Scientist: The target is a LysR-family transcriptional regulator from Psychrobacter, possibly just one domain of it.

Target sequence: MSDSYVDLYGQQIDLALRYGAPKDSSLVALPIVLNNRPILCASKEYLNKIDKDIGIPTMPEDLSQHNCLRLGHDEKYLSEWTFEKAGKTKRVAVDGNRRSKDGDVVRRWAVAGKGIALKSQLDIAGDLKAGRLIEVELDGWQVANYPLYLICPERRLIDPLFNAVKEYLIERVEQVLR

Starting antibody Fv, numbered sequentially along each chain: VH: QVQLVQSGAEVKKPGSSVKVSCKASGGSVNELAISWVRQAPGQGLEWMGWIVPSIERPNYAQKFQGRVIITADESSNTAYMELNSLKSEDTAVYYCAKRRRDKNIPPGRQQIFYLDIWGQGTMVTVSS VL: DIVLTQTPLSLPVSLGDQASISCRSSQSLEDDYGDNHLHWYLQKPGQSPKLLIYKASTRASGVPDRFSGSGSGTDFTLKISRVEAEDLGVYFCSQNLQGLQLTFGAGTKLELK

Here is the predicted structure of the unmutated complex.
């Protein structure tokens, strides 16, 4: 996932899609998906390979034994993965033999059976539906929520075209997720 | 049953490298989580690192990071431990051992590992 | 790193004695589900170490019932109810709680008086 700015009226509208809370108070963050929990996923091929020896992970701590495919632009995903259950938090140091700044590369490695990945549902919705990736369940521990926002200058809040883009994005995300 | 057979004793000079082999039989090296442990004369056991060859993921003890290379070769069914820049204090018996997941742990519990099958050991002597 | 401290380092015995070996951990080895990630190995003279007890108290296959393990959290004990000649050697405790790093105690040598 990357931030980007798009000029919607030619020269006057900047916008970006971003995961996580924004830092810059000069910009407005409009929620597109408030309840977005990344999916811990792997291919059946990977899980079959490791089941004979180190086993399929069943708790967050087990991930320290596994080949975790790390995304390099978000430090929460790179070396420490965070899980939540019933108000409790676990942070697990993860490691692996592959990392990339390109989330699609990480997805392709996971599909190819190279390891376990932490991917947004939006990025892997098709892989999940097709069975190329399956969710790895950790006894009710869920990856920490990572909301998706549309970032814009405050002056765009009253712009009808901008609001149409916002509504389109919300609708499109709902279609991909369903 | 899996058995681990290691290469023979070696005498090395300081500054050189050693590569100890650990051949698996009764099972595929790609299905084993091989750990390497050493024991200096008269001393205790010291973990060096491990590999799960099927996913090509080594993990090294911090003390040996940068000096140890652990690999596996499916075609020869053999795991290897290479230790570089040898010093006299690296004189030790080097063991390979299989890490085992406890099969009696119910789903939804943290997995538990221990070393269940050990090779016979390889004496490496570092002397000038 | 988790440090394991064994006492005693040397335990002289006569055959038939009861023996008790302690392993103390710098951090709790008990996970969130009550399982203790503490294991015991025996290294007989001239041999490789062999697994004796895992999960603090479970005997490995083929281990006689005169061996028993107990304890939880930071304090663990290995007991031998009647020492036999084949029990002589060095006993090591080991932990692998966090999965990436394995440590051993310094060992306890069980030897004849």

Where is the site?

Colleague: Mainly on the helices and loops from target Y46 to N67, with strand residue K90 and the D95 to N97 loop alongside. All structures and binding outcomes here are computed, and none has experimental support.

Scientist: Is binding gained or reduced with heavy-chain R99->H/Q110->R?

Colleague: Gained, by prediction, so this becomes the current lead. Heavy-chain Q110 packs against target E61, while arginine also reaches target M59 and may suit that acidic neighbourhood. Heavy-chain position 99 and light-chain G99 both lose hydrogen bonds to target Q65. Neither mutation can be credited alone.

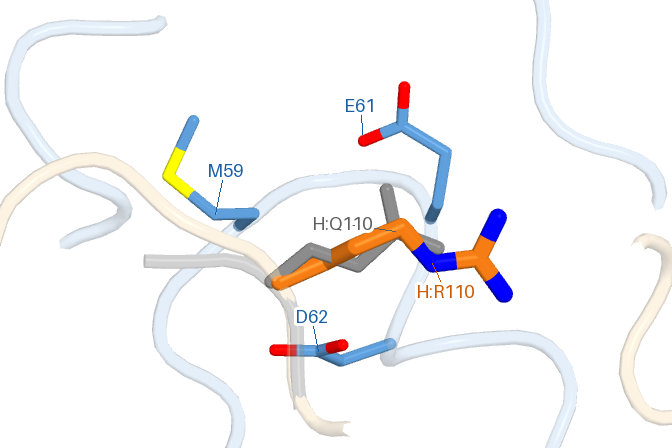
Heavy-chain Q110->R near target M59, E61 and D62, with the old side chain gray, the new one orange and target residues blue. These views use one predicted model apiece and draw its polar contacts as dashes; some don't hold up in repeat predictions, and the text doesn't count them.

Scientist: How would light-chain Y33->D change engagement?

Colleague: It greatly weakens predicted engagement. The tyrosine lies against target M59 and E61 and hydrogen-bonds to E61 and K90. Aspartate keeps none of this, probably because it is too short and brings negative charge toward E61.

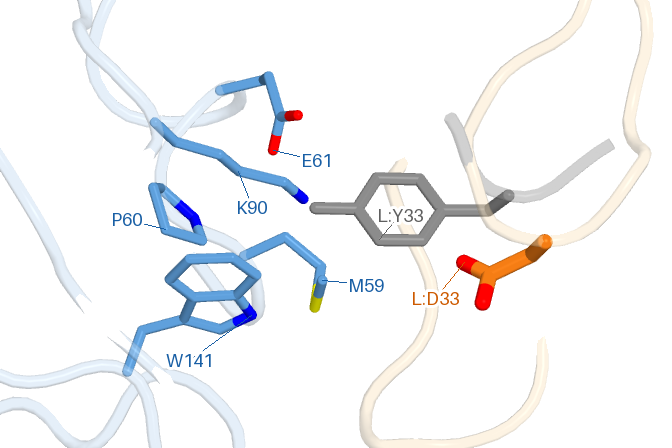
Light-chain Y33->D with target M59, E61 and K90.

Scientist: Is the effect of heavy-chain R57->Q with light-chain G99->S on affinity positive, negative or null?

Colleague: Negative, as modelled. The arginine forms a salt bridge with target D95 and hydrogen-bonds to the backbone of target S64 and H66. Glutamine shifts to target N67, G96 and N97, while the serine adds a hydrogen bond to target S64. The lost charge pair is a plausible cause, though other heavy-chain contacts disappear too.

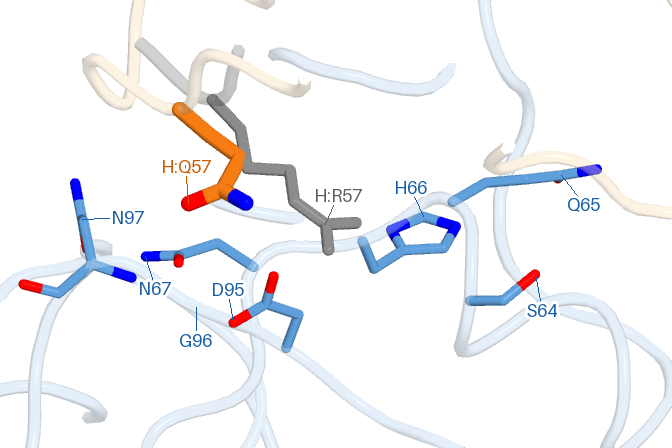
Heavy-chain R57->Q among target S64, H66, D95 and N97.

Scientist: What does heavy-chain E56->N/R109->F do to binding?

Colleague: Decline, the prediction says. Heavy-chain position 56 loses its backbone hydrogen bond to target N97, and heavy-chain Q111 loses a bond to target I54. Phenylalanine gains a backbone bond to target T58, which the arginine only grazes, but that apparently doesn't compensate.

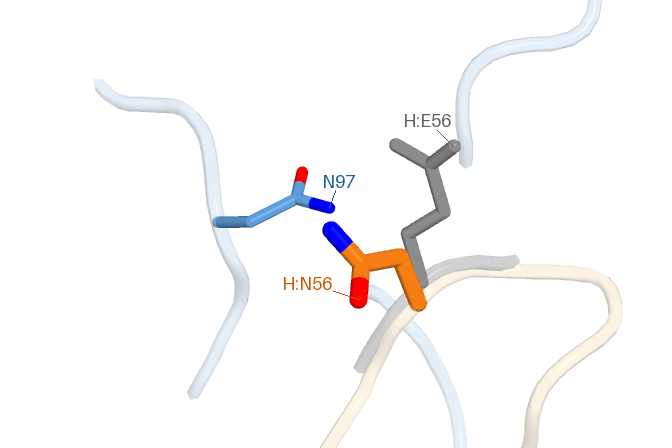
Heavy-chain E56->N beside target N97.

Scientist: Would you expect heavy-chain E31->N/I55->D to loosen the hold?

Colleague: Yes, severely, and no reliable bound structure is predicted. In the current lead, the glutamate rests against target K52 and the isoleucine against target Y46, I50, H66 and N67. Putting a charge into that partly hydrophobic patch is probably costly, though removing the acid beside K52 could also matter.

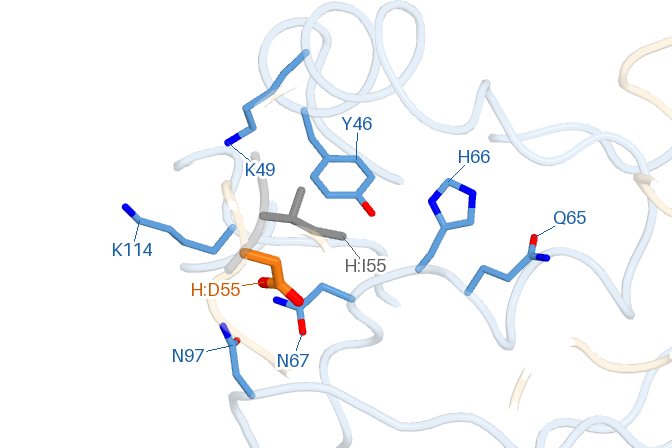
Heavy-chain I55->D, laid onto the earlier pose, near target Y46, H66 and N67.

Scientist: Would heavy-chain A33->S be preferred over the current lead?

Colleague: No, predicted binding is about equal, so the lead stays. Serine keeps alanine's backbone hydrogen bond to target D53 and adds another through its hydroxyl. An extra polar bond may only repay the cost of displacing water.

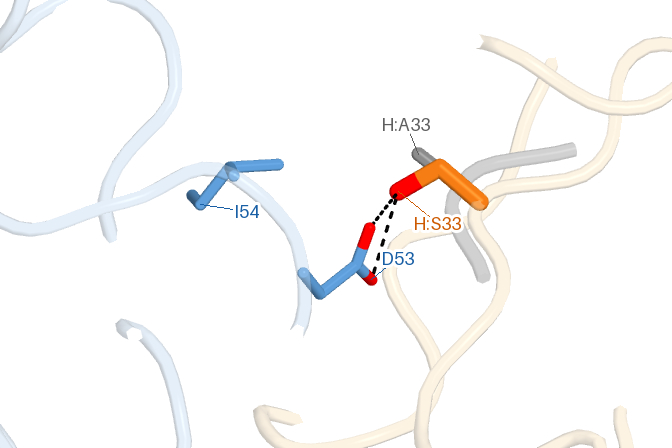
Heavy-chain A33->S beside target D53 and I54.

Scientist: Do we gain or lose binding with light-chain Q101->M?

Colleague: We gain, according to the prediction, and it is carried forward. Neither residue touches the target consistently, so the contacts don't explain it.

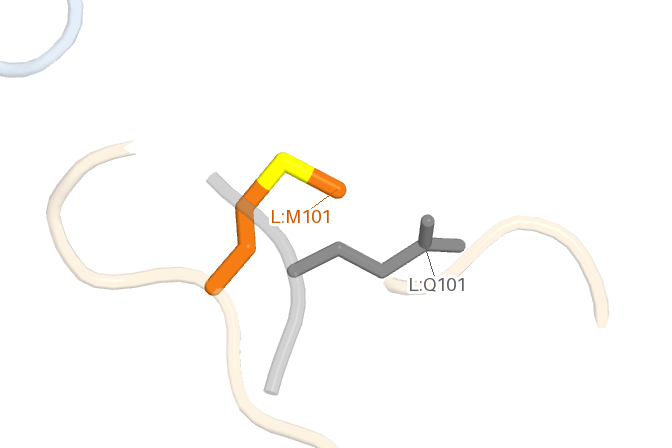
Light-chain Q101->M, with no target residue close enough to draw.

Scientist: What would heavy-chain A33->S/H99->Q do to engagement?

Colleague: Weaken it, as computed. Alanine here only brushes target I54, whereas serine hydrogen-bonds to target D53. Neither histidine nor glutamine holds a target contact. Since the serine alone was neutral in the previous lead, I suspect the glutamine, perhaps through the shape of CDR-H3.

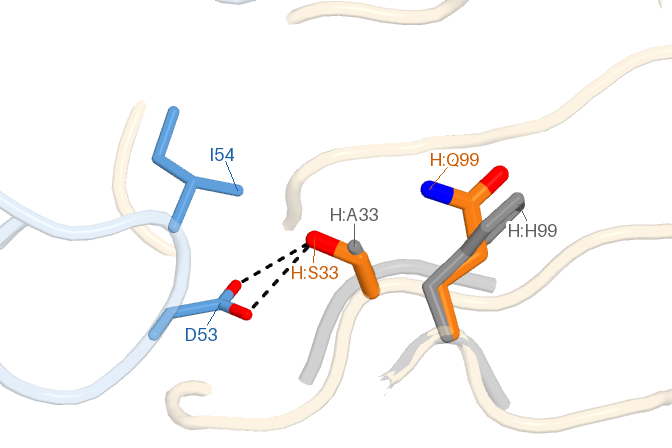
Heavy-chain A33->S/H99->Q with target D53 and I54.

Scientist: Is heavy-chain E56->Q with light-chain G99->A positive, negative or null for affinity?

Colleague: Negative in the prediction. Heavy-chain positions 55 and 56 both lose backbone hydrogen bonds to target N97, and alanine loses glycine's faint contact with target S64 and Q65. Both amides tried at heavy-chain 56 give up the N97 bond, so glutamate may help position the loop, though each came with another mutation.

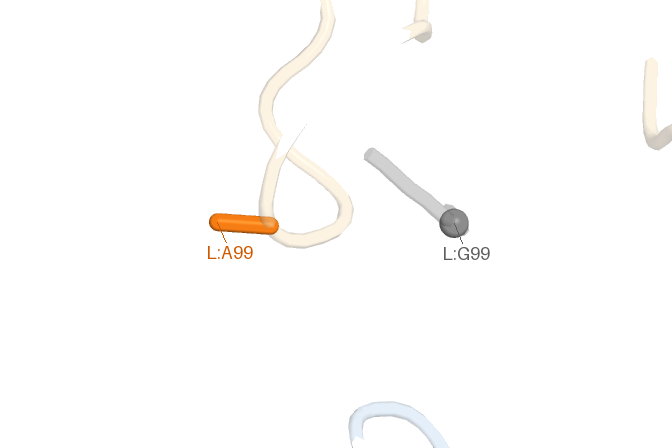
Light-chain G99->A, with the old binder laid onto the new pose and no target residue close enough to draw.

Scientist: How would you sum up heavy-chain R101->K/R109->Q?

Colleague: A steep predicted decline. Heavy-chain R101 hydrogen-bonds to the backbone of target D51 and D53 and lies along target I54 and G55. Lysine hardly engages there, and bonds to target E61, D62 and N97 vanish elsewhere. Heavy-chain position 109 keeps its backbone bond to target T58, so the likelier cause is losing the branched guanidinium of R101, which can bridge several carbonyls.

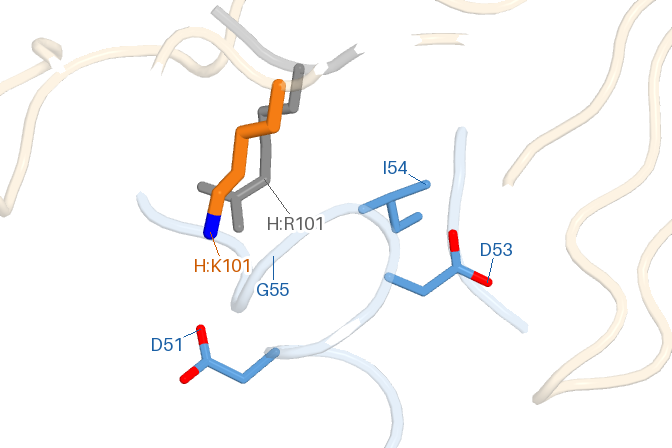
Heavy-chain R101->K with target D51, D53, I54 and G55.

Scientist: Should heavy-chain R110->L loosen the hold?

Colleague: Yes, greatly, and the modelled complex becomes uncertain. The arginine lies across target M59 and E61. Since the original glutamine also supported an interface, I infer that this acidic spot needs a long side chain with a polar tip, which leucine lacks.

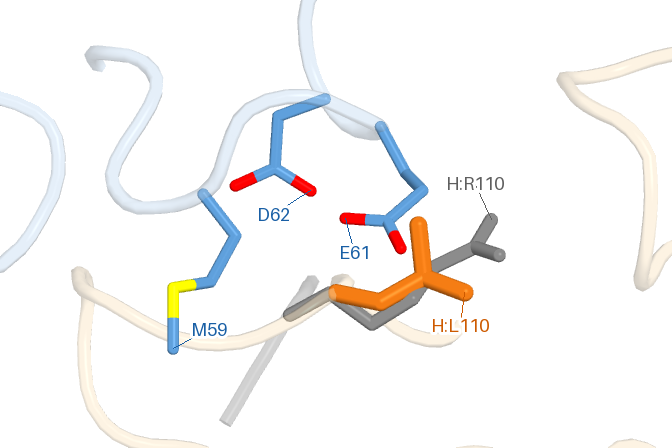
Heavy-chain R110->L, laid onto the earlier pose, near target M59, E61 and D62.

Scientist: Would you prefer heavy-chain A33->V/P58->T to the current lead?

Colleague: Yes, it is predicted to bind better and becomes the lead. Valine packs against target D53, where alanine only skims target I54. Neither proline nor threonine makes a lasting contact, but heavy-chain R57 gains packing with target H66, and light-chain D32 with target K90. Better filling or a relaxed CDR-H2 could each contribute.

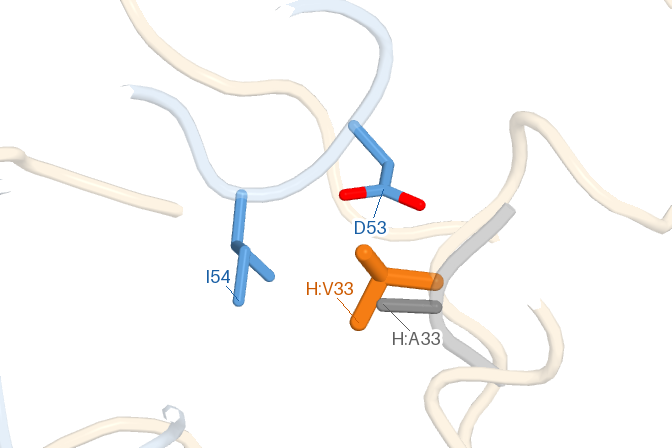
Heavy-chain A33->V beside target D53 and I54.

Scientist: Is binding gained or reduced with heavy-chain R57->E?

Colleague: Sharply reduced in the prediction, with no dependable placement on the target. The arginine now hydrogen-bonds to the backbone of target H66 and D95 and fits against target N67 and G96. Glutamate cannot donate those bonds and probably repels D95, consistent with the milder loss in the candidate carrying neutral glutamine.

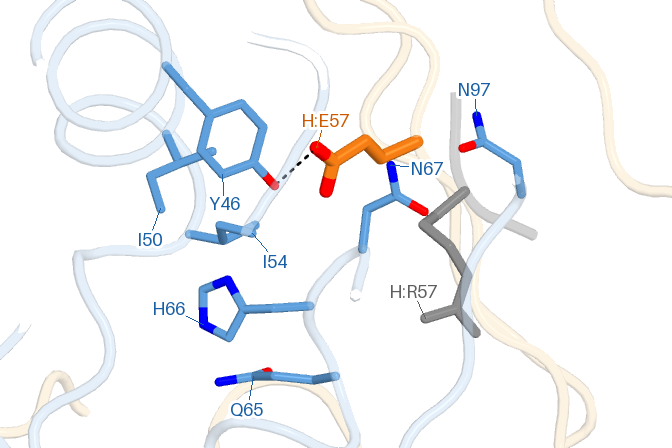
Heavy-chain R57->E near target H66, N67 and N97.

Scientist: How would heavy-chain Q111->N alter engagement?

Colleague: It leaves modelled engagement essentially unchanged, so it isn't kept. The shorter amide preserves the hydrogen bonds to target I56 and D62 and adds another to D62, while light-chain D32 loses its packing with target K90. Either amide seems to fit.

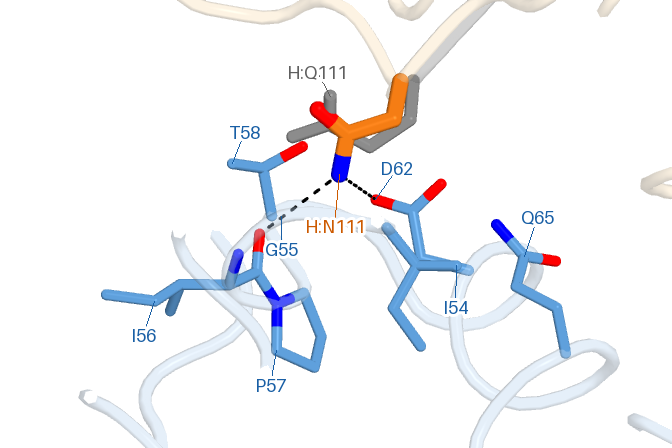
Heavy-chain Q111->N with target I56 and D62.

Scientist: Is heavy-chain R109->H positive, negative or null for affinity?

Colleague: Roughly null, as predicted, and the lead stands. Both residues bond to target T58 through their own backbone, which probably makes the side chain secondary.

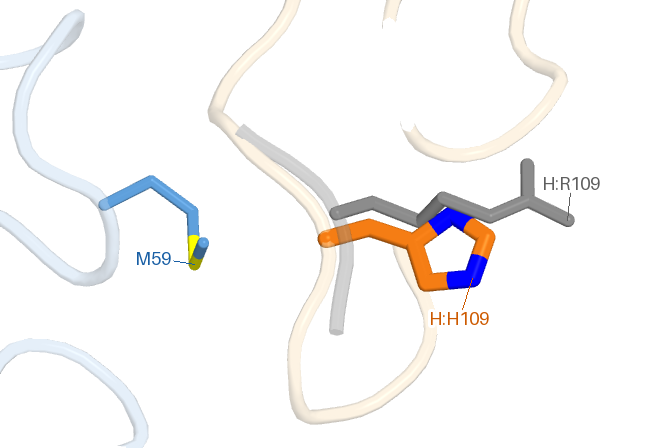
Heavy-chain R109->H beside target M59.

Scientist: What is the binding consequence of heavy-chain R109->K?

Colleague: None of note is predicted, so arginine stays. The backbone bond to target T58 persists. Heavy-chain Q111 picks up target G55, while light-chain D32 stops packing against target K90. Lysine seems acceptable where arginine's tip makes no bonds.

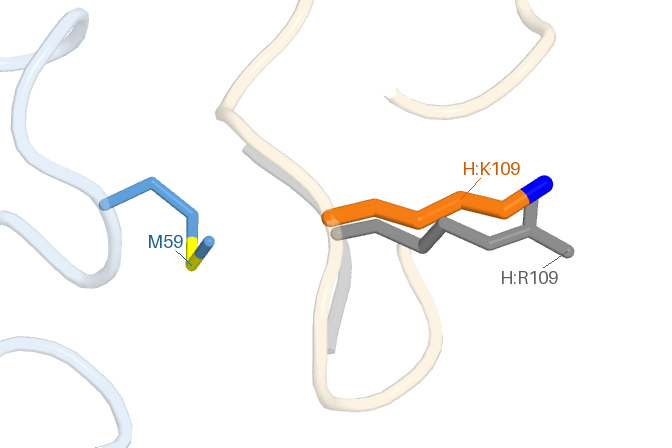
Heavy-chain R109->K beside target M59.

Scientist: Which design is best overall?

Colleague: The one carrying heavy-chain A33->V/P58->T/R99->H/Q110->R and light-chain Q101->M. It has a confidently modelled interface and is predicted to bind far better than the start.

Final sequence: VH: QVQLVQSGAEVKKPGSSVKVSCKASGGSVNELVISWVRQAPGQGLEWMGWIVPSIERTNYAQKFQGRVIITADESSNTAYMELNSLKSEDTAVYYCAKHRRDKNIPPGRRQIFYLDIWGQGTMVTVSS VL: DIVLTQTPLSLPVSLGDQASISCRSSQSLEDDYGDNHLHWYLQKPGQSPKLLIYKASTRASGVPDRFSGSGSGTDFTLKISRVEAEDLGVYFCSQNLQGLMLTFGAGTKLELK

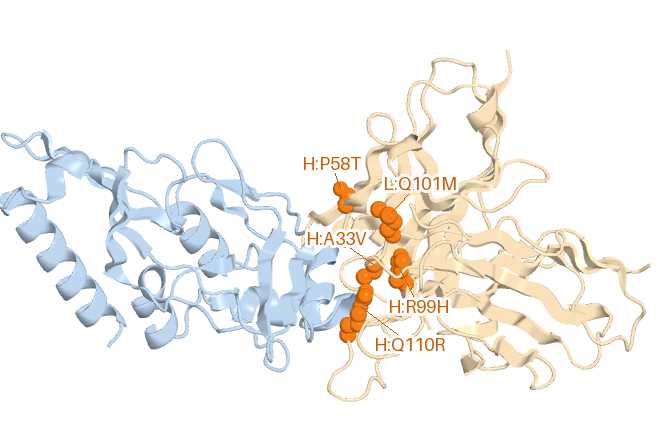
The final complex, with the target pale blue, the binder pale orange and side chains that differ from the start as orange spheres.

Scientist: So what does this target want from a binder?

Colleague: The predictions favor long hydrogen-bond donors facing its acids and backbone carbonyls. That means heavy-chain R57 at target H66 and D95, heavy-chain R101 at target D51 and D53, and heavy-chain R110 over target M59 and E61. They also favor light-chain Y33, which packs against target M59 while bonding to E61 and K90.

With less certainty, because the mutations came in pairs, they favor hydrophobic heavy-chain I55 against target Y46 and I50, and heavy-chain E31, E56 and V33 near target K52, N97 and D53 respectively. Heavy-chain 111 takes either amide, and heavy-chain 109 takes arginine, histidine or lysine.

They disfavor acids at heavy-chain 57 or light-chain 33, leucine at heavy-chain 110, and probably aspartate at heavy-chain 55 and lysine at heavy-chain 101. An added hydrogen bond alone need not improve predicted binding, while a residue away from the target, such as light-chain M101, can.